# Editing a nanobody against a *Motilimonas* zinc ribbon protein

A lone phenylalanine, set in a loop beside a lysine, stands out on a largely polar face of the target, a zinc ribbon domain-containing protein from *Motilimonas*. The binder is a nanobody of 122 residues.

Target sequence, possibly one domain of the protein: MKALACPSCNEQMNYLGKFTYHCEPCDKTYQAQVHCNQCGERLELLKACGAVDFFCNSCNEMKSKSSADYRLTELSQ

Starting binder: DVQLVESGGGSVQAGGSLRLSCAASGRTASDLTMAWFRQAPGKEREFVVAIIWGLGYTSYADSVKGRFTISVDNAKDTVYLQMNSLKPEDTAVYYCAADDYIGRRAEDYRYWGLGTQVTVSS

Folding the sequences together gives this model.
């Protein structure tokens, strides 16, 4: 999974799975939503044979992990 | 596609308990966030609780904290909502919802069940 930095302290976060990241120094948990860089719609996650691909239903095409827009949202308790 | 089927609704007296079930089917239920919403007559759907399946991360609405508990059974692809100390205000149709991401709004969820009625009489 892509390595992401904490938006508060800029330390690399621990990946917990399910696009969920934890910043240990800040004790904060974030979810990374992936969006299409062309239309801004949420990308569908396609899982097959141990791979995860990104599909934009609006553009009707596959999107690369490098081109996706990763948006962090802090999870509240 | 993910399909969600709720069960366990019914009538109970105030102070009682009910357990709702939501059976998930589809490709990979364990990769989902599951949520319960409820809708009382004349009101909009209200967030109750969500869980990130597999991580056990939960988020409860303040109105149900301490009374309601969400849990999962991975072997059965089923999520449960244990509702204790029920109040007449908990009367609603309860909906199971699912998405790849956790959220507190109904529009945050792509997949929905048809709902199950819970009635709490005083």
């Amino acid at each position: 999974m892509k390595a992401l930095a904490c938006p508060s302290c800029n330390e690399q976060m621990n990946y917990l799975g399910k696009f969920t990241y934890h910043c240990e120094p800040c004790d904060k948990t974030y979810q990374a939503q992936v969006h299409c860089n062309q239309c801004g719609e949420r990308l569908e996650l396609l899982k097959a044979c141990g791979a995860v691909d990104f599909f934009c239903n609006s553009c009707n095409e596959m999107k690369s992990k490098s081109s996706a827009d990763y948006r962090l949202t802090e999870l509240s308790q | 596609d993910v399909q969600l089927v709720e069960s366990g609704g019914g009538s109970v007296q105030a102070g009682g308990s009910l357990r709702l079930s939501c059976a998930a089917s589809g490709r990979t239920a364990s990769d989902l966030t599951m949520a319960w919403f409820r809708q009382a007559p004349g009101k909009e759907r209200e967030f109750v609780v969500a869980i990130i399946w597999g991580l056990g991360y939960t988020s409860y609405a303040d109105s149900v904290k301490g009374r309601f508990t969400i849990s999962v059974d991975n072997a059965k692809d089923t999520v449960y909502l244990q509702m204790n100390s029920l109040k007449p205000e908990d009367t609603a149709v309860y909906y199971c919802a699912a998405d790849d991401y956790i959220g507190r709004r109904a529009e945050d969820y792509r997949y929905w069940g048809l709902g199950t009625q819970v009635t709490v009489s005083s």

Every statement about binding comes from a computed assessment of a predicted structure, with nothing measured. Numbering runs sequentially along each chain and follows no antibody scheme. Each candidate is made from and compared with the best design so far, called the template.

## Y101F

Q: Does Y101F push the binder's predicted affinity up or down?

A: Up, and this candidate becomes the template. The starting binder has no reliable placement on the target, whereas the new F101 in CDR3 nestles against target F19, Q31, Q33 and L45. Only a hydroxyl is removed, which suggests that this partly hydrophobic patch prefers a nonpolar ring.

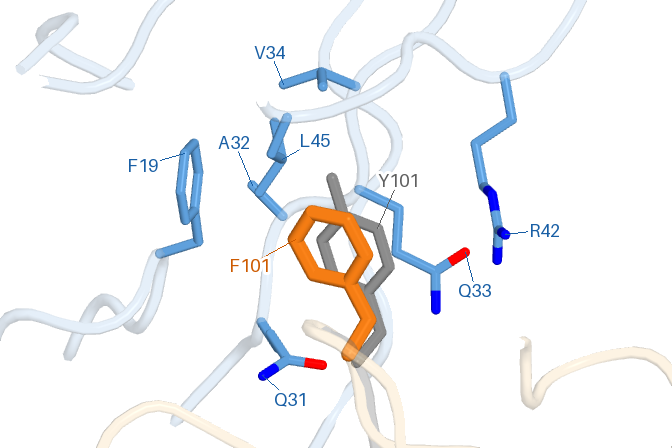
Y101F, with the old side chain in gray, the new one in orange and target residues, including F19, Q31, Q33 and L45, in blue. The close-ups each come from a single predicted structure, whose polar contacts are dashed; the text goes by what most predictions agree on, which may be fewer bonds.

## R110I

Q: Would R110I strengthen the binder's grip on the target?

A: No, the predicted grip weakens greatly, and the template stands. In CDR3, R110 only grazes target E44, yet with isoleucine the binder cannot be placed reliably. So light a contact hardly explains the loss, though attraction between the opposite charges may matter.

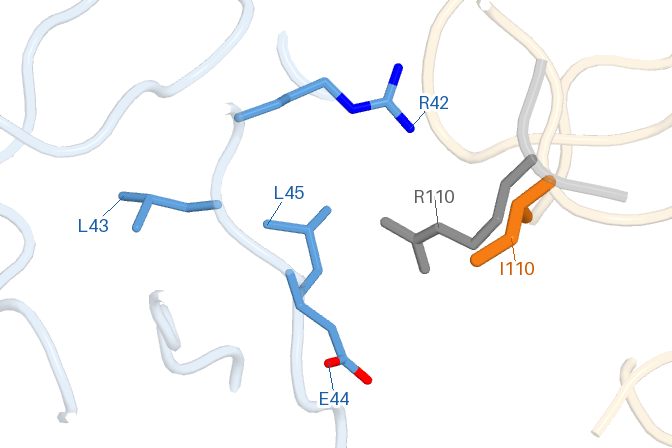
R110I beside target R42, L43, E44 and L45.

## R27L+R110V

Q: If the R27L+R110V candidate were made, would it lose grip on the target?

A: Yes, its grip is expected to loosen, so neither edit is kept. Replacing R27 in CDR1 removes a positive charge close to target K47, while replacing R110 removes a light touch on target E44. No dependable complex emerges. Any relief from repulsion is perhaps outweighed by losing R110.

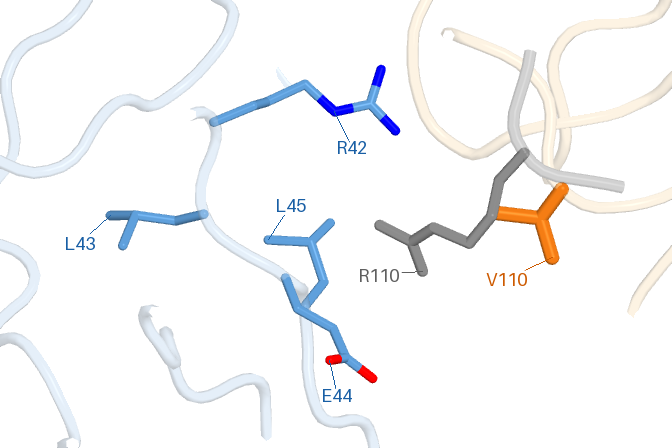
R110V beside target R42, L43, E44 and L45.

## A29V+T33S+F101Y

Q: Does the binder bind the target better with A29V+T33S+F101Y?

A: No, predicted binding is worse, and the template is unchanged. In CDR1, position 29 has no lasting contact either way, and S33 loses the threonine's faint contact with target Q31. Binder Y101 keeps the ring's neighbours, adds target R42 and hydrogen bonds to the backbone of target V34.

Elsewhere, binder D31 loses its salt bridge to target K18, and binder I102 its backbone hydrogen bond to target Q33. These losses may outweigh the new bond, though no single edit can be blamed.

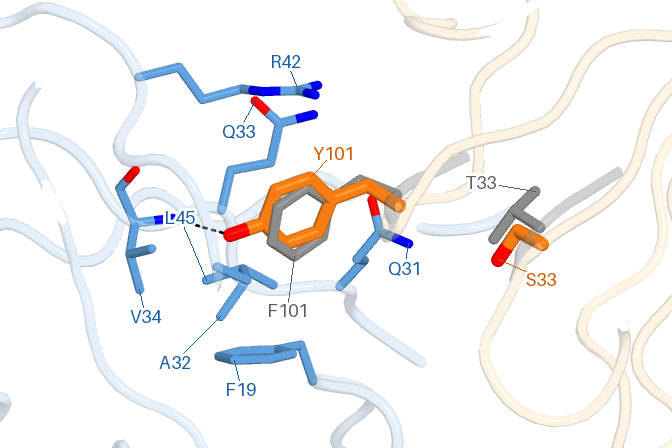
F101Y and T33S with target residues including F19, Q31, Q33, V34 and R42.

## S30N+L32Y+W53R

Q: Could you tell me whether S30N+L32Y+W53R improves affinity for the target?

A: Yes, predicted affinity improves greatly, and all three edits enter the template. In CDR1, L32 has no stable contact, but Y32 lies against target K18, F19, L45 and K47. The backbone hydrogen bond from binder position 30 moves from target K18 to K47. In CDR2, R53 makes a backbone hydrogen bond to target K18, where W53 has no regular partner.

Binder R27 gains a salt bridge to target E44 and a hydrogen bond to the backbone of target L45, and the backbone of binder D100 bonds to target Q31. The links from binder D31 to target K18 and from binder I102 to target Q33 disappear. Tyrosine plausibly suits the hydrophobic residues and lysine stems around it, but the gain belongs to the edits together.

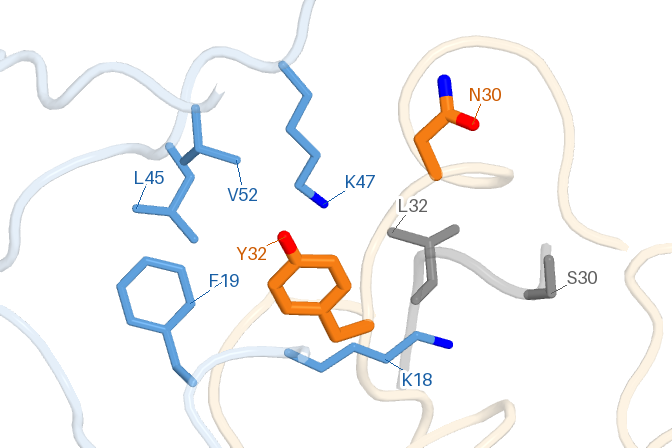
L32Y and S30N with target K18, F19, L45, K47 and V52.

## G103F+D108W

Q: Is complex formation favoured or disfavoured by G103F+D108W?

A: Favoured, by prediction, and this candidate becomes the template. In CDR3, G103 has no lasting contact, while F103 rests on target Q33 and R42. Binder W108 keeps the aspartate's backbone hydrogen bond to target R42, leans on target H35 and R42, and hydrogen bonds to target E41. Aromatic rings often sit well against arginine, which may help either edit.

Binder T58 gains hydrogen bonds to the backbone of target S76, and binder I102 regains its bond to target Q33. In exchange, binder R27 loses its links to target E44 and L45, and binder Y32 leaves that leucine.

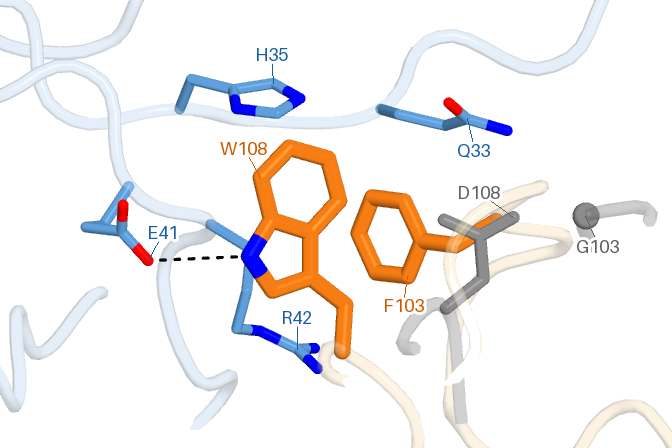
D108W and G103F with target Q33, H35, E41 and R42.

## L55F+D100S

Q: In your opinion, does L55F+D100S push affinity up or down?

A: Far down in the prediction, so the template stays. In CDR2, L55 sits against target K18 and T20, and F55 extends this to L16 and G17. In CDR3, D100 lies against target L45 and forms a salt bridge with K47, whereas S100 merely brushes target Q31 and L45. Binder T58 also loses a hydrogen bond to target S76. The missing salt bridge is a plausible cause, but the larger ring could contribute.

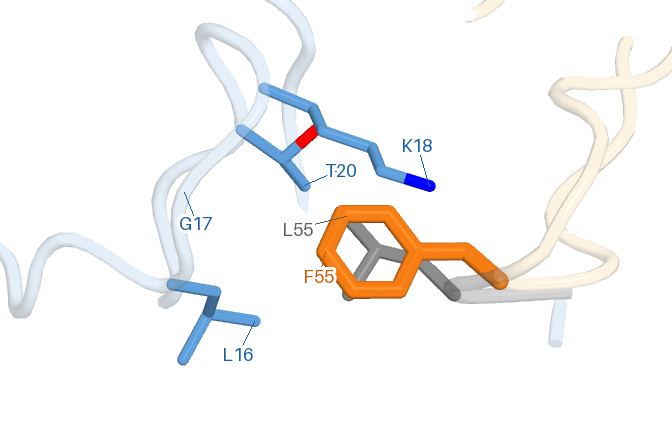
L55F beside target L16, G17, K18 and T20.

## I52Q+G54R+F101M

Q: Would I52Q+G54R+F101M strengthen how the binder grips the target?

A: No, the modelled grip is much weaker, and the edits are dropped. In the template, CDR2 residue I52 rests against target K18, which binder G54 skims, and F101 meets target F19, Q31, Q33, V34 and L45. The candidate has no trustworthy placement. Losing the ring, or putting polar and positive groups beside the target lysine, could each be costly.

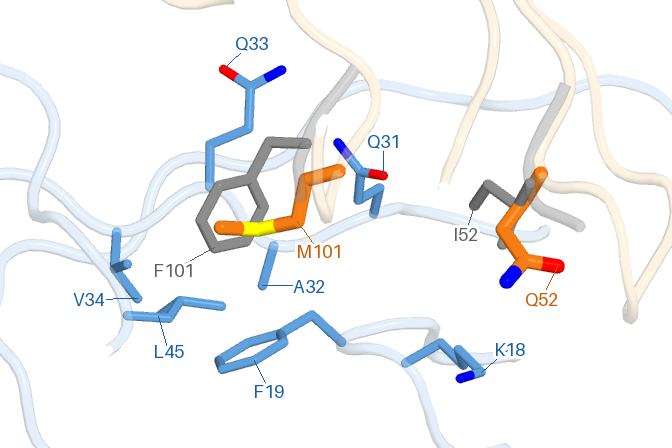
F101M and I52Q with target residues including K18, F19, Q31, Q33 and L45.

## T33I+L55A+S59I

Q: Would a T33I+L55A+S59I candidate lose grip on the target?

A: Yes, its predicted grip loosens sharply, and the template stands. Binder T33 lightly touches target Q31, and S59 in CDR2 grazes target E74 and L75. Binder L55 has firmer contact, with target K18 and T20. After the edits, the docking is uncertain. Alanine may be too short to replace leucine, although the isoleucines could also interfere.

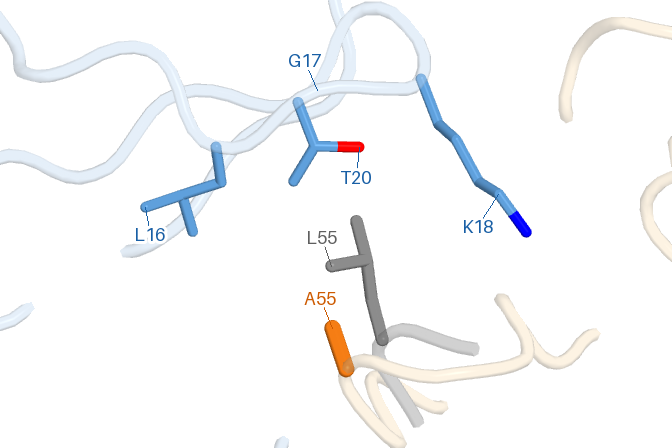
L55A, laid onto the template's pose, beside target L16, G17, K18 and T20.

## N30D+L55V+R104V

Q: Does the binder bind better with N30D+L55V+R104V?

A: No, computed binding is far worse, and nothing carries forward. In the template, N30 now just brushes target K18, L55 lies on target K18 and T20, and R104 in CDR3 has no consistent partner. The candidate finds no convincing position. Valine's shorter reach may be responsible, as may the shift toward negative charge.

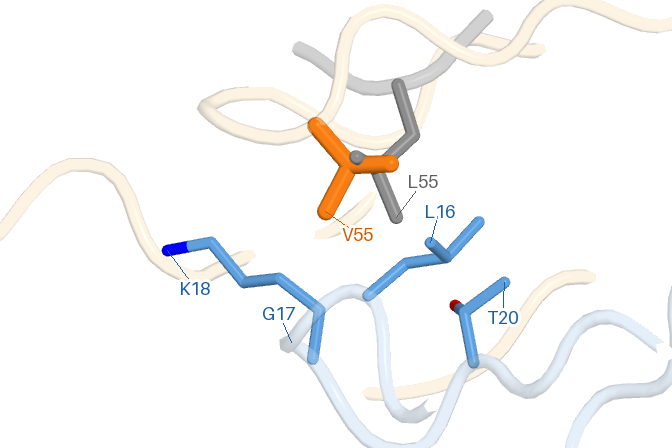
L55V beside target L16, G17, K18 and T20.

## L55I+F101K

Q: Can you say whether L55I+F101K improves this binder's affinity?

A: No, predicted affinity drops steeply, so the template remains. Binder L55 normally meets target K18 and T20, and binder F101 the patch around target F19 and L45, but this candidate cannot be docked with confidence. A charged lysine probably suits that patch poorly, though isoleucine's different branching may add to the loss.

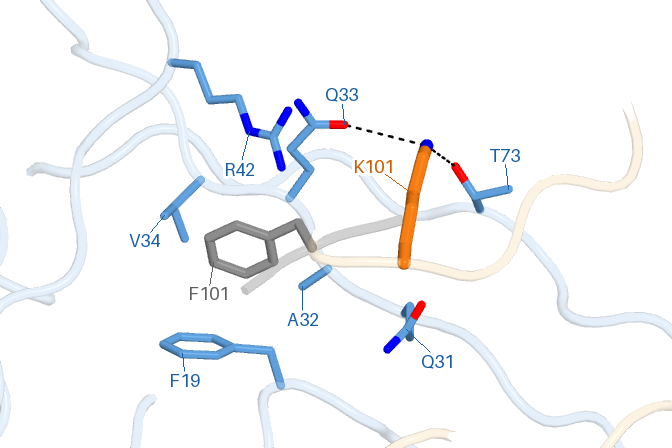
F101K with target residues including F19, Q31, Q33, V34 and R42.

## I52V+Y57R

Q: Is complex formation favoured or disfavoured by I52V+Y57R?

A: Neither; predicted formation is about the same, and the template is retained. Binder V52 touches target K18 as I52 does. In CDR2, Y57 lies against target L16, T29, L75 and Q77, and R57 keeps all but L16 while hydrogen bonding to T29.

Binder Y32 regains target L45 and binder F101 reaches target A32, while binder T58 loses a hydrogen bond to target S76. The gains and losses appear to cancel.

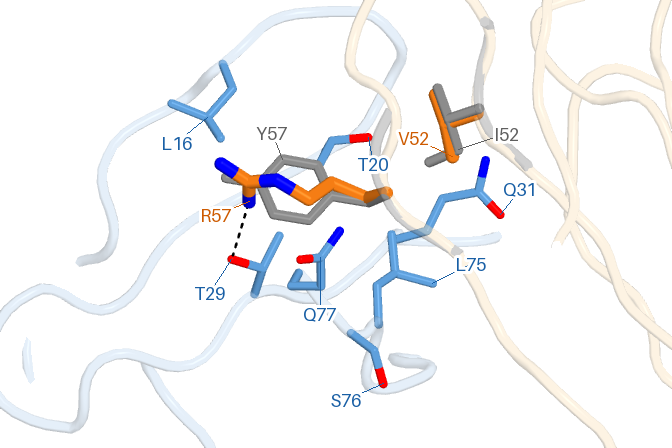
Y57R and I52V with target residues including L16, T29, L75 and Q77.

## Y57W+F103L

Q: Which way does Y57W+F103L push affinity, up or down?

A: Down, by a large predicted margin, and both edits are discarded. Compared with tyrosine, binder W57 trades target L16 for S76. Binder L103 keeps the phenylalanine's contact with target R42 but loses Q33. Binder T58 gains a hydrogen bond to target S76, and binder W108 loses its bond to target E41. The F103 ring may help support this part of CDR3, but these modest shifts do not clearly explain so large a fall.

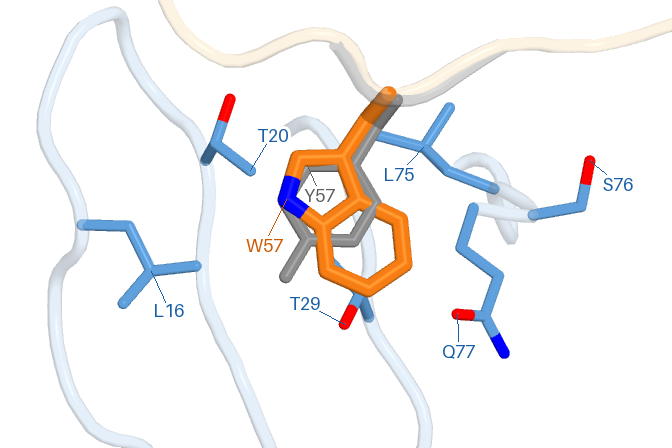
Y57W with target L16, T20, T29, L75, S76 and Q77.

## I102N

Q: Would I102N strengthen the binder's hold?

A: No, the expected hold is far weaker, and the template keeps I102. This CDR3 residue hydrogen bonds through its backbone to target Q31 and Q33. Asparagine has the same backbone, yet it leaves the binder without a reliable placement. The bonds alone do not explain this, and isoleucine may help shape the loop that presents them.

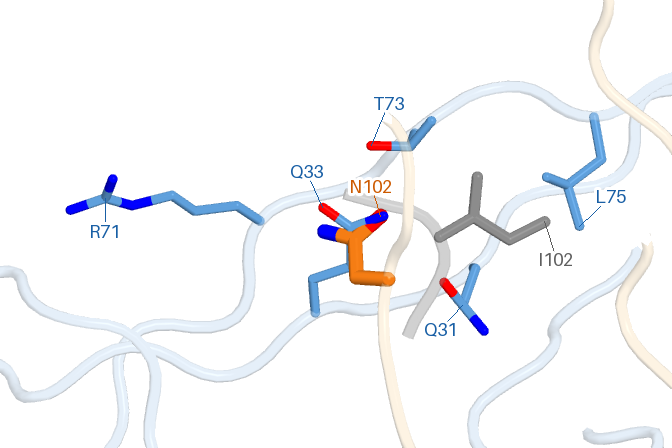
I102N, laid onto the template's pose, with target Q31, Q33, R71, T73 and L75.

## N30I+Y57S+F101V

Q: If N30I+Y57S+F101V were made, would it lose grip?

A: Yes, its modelled grip loosens greatly, and the template stays. Binder N30 only skims target K18, but binder Y57 spans target L16, T29, L75 and Q77, and binder F101 covers the patch around target F19. No dependable complex is found after the edits. Replacing both rings with small side chains probably removes too much packing surface.

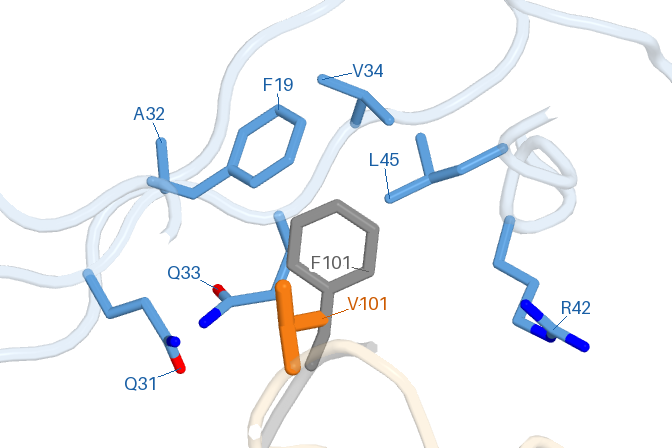
F101V with target residues including F19, Q31, Q33, V34 and L45.

## L55G+R110N

Q: Does the binder bind the target better with L55G+R110N?

A: No, it is predicted to bind much worse, so neither edit is kept. Glycine removes the side chain that meets target K18 and T20. Asparagine removes the charge of binder R110, which in this template forms a salt bridge with target E44. The candidate's position is uncertain, and either loss could account for that.

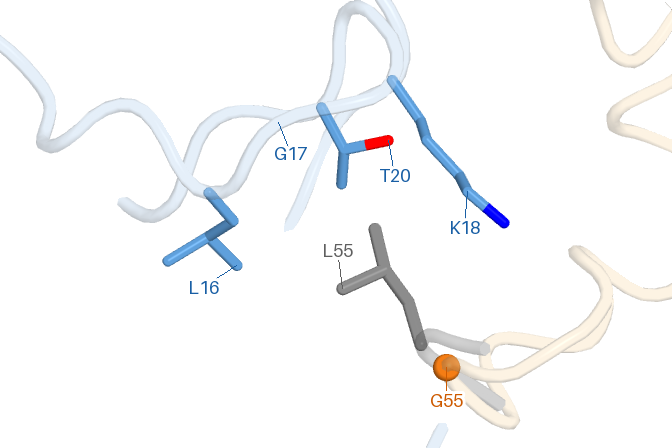
L55G, laid onto the template's pose, beside target L16, G17, K18 and T20.

## L55N

Q: Would you tell me whether L55N improves affinity for the target?

A: No, computed affinity drops a long way, and the template stands. Binder N55 exchanges leucine's packing against target K18 and T20 for a hydrogen bond to T20. Its neighbours suffer too: binder I52 and R53 lose their contacts with target K18, and binder Y57 leaves target L16. Since this edit stands alone, it suggests that leucine helps seat much of CDR2.

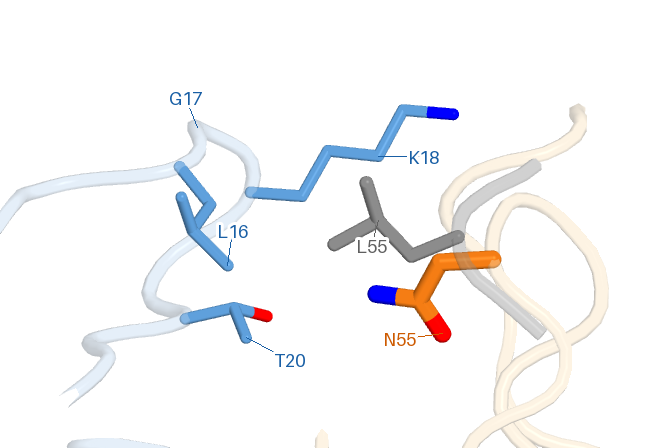
L55N beside target L16, G17, K18 and T20.

## The final design and what this target wants

The best design carries S30N+L32Y+W53R+Y101F+G103F+D108W. It is predicted to bind far better than the starting binder, and its interface is modelled with confidence.

Final binder: DVQLVESGGGSVQAGGSLRLSCAASGRTANDYTMAWFRQAPGKEREFVVAIIRGLGYTSYADSVKGRFTISVDNAKDTVYLQMNSLKPEDTAVYYCAADDFIFRRAEWYRYWGLGTQVTVSS

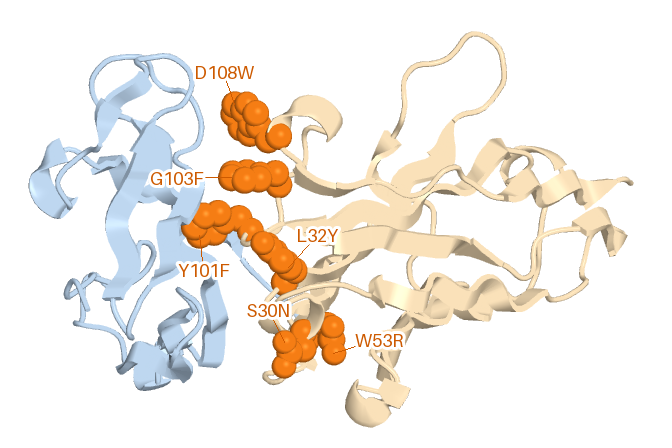
The whole final complex, with the target in pale blue, the binder in pale orange and the side chains that differ from the start as orange spheres.

The predictions favour a CDR3 with phenylalanine at 101, against the patch around target F19 and L45, and isoleucine at 102, whose backbone bonds to target Q31 and Q33. They also favour the aromatic pair F103 and W108 around target R42. Salt bridges flank this packing, joining binder D99, D100 and R110 to target R42, K47 and E44, respectively.

In CDR2, they favour leucine at 55, against target K18 and T20. Binder I52 and R53 also hold that lysine, while Y57 and T58 engage the end of the target chain. Binder N30, Y32 and R53 are favoured as a set, and valine at 52 with arginine at 57 is tolerated.

The predictions argue against asparagine at binder position 55 or 102 and against removing the charge at 110. Every candidate that replaces binder L55 or F101 fares worse, though most carry other edits too. At those two positions, a well-fitting nonpolar side chain appears to be worth more than an added hydrogen bond.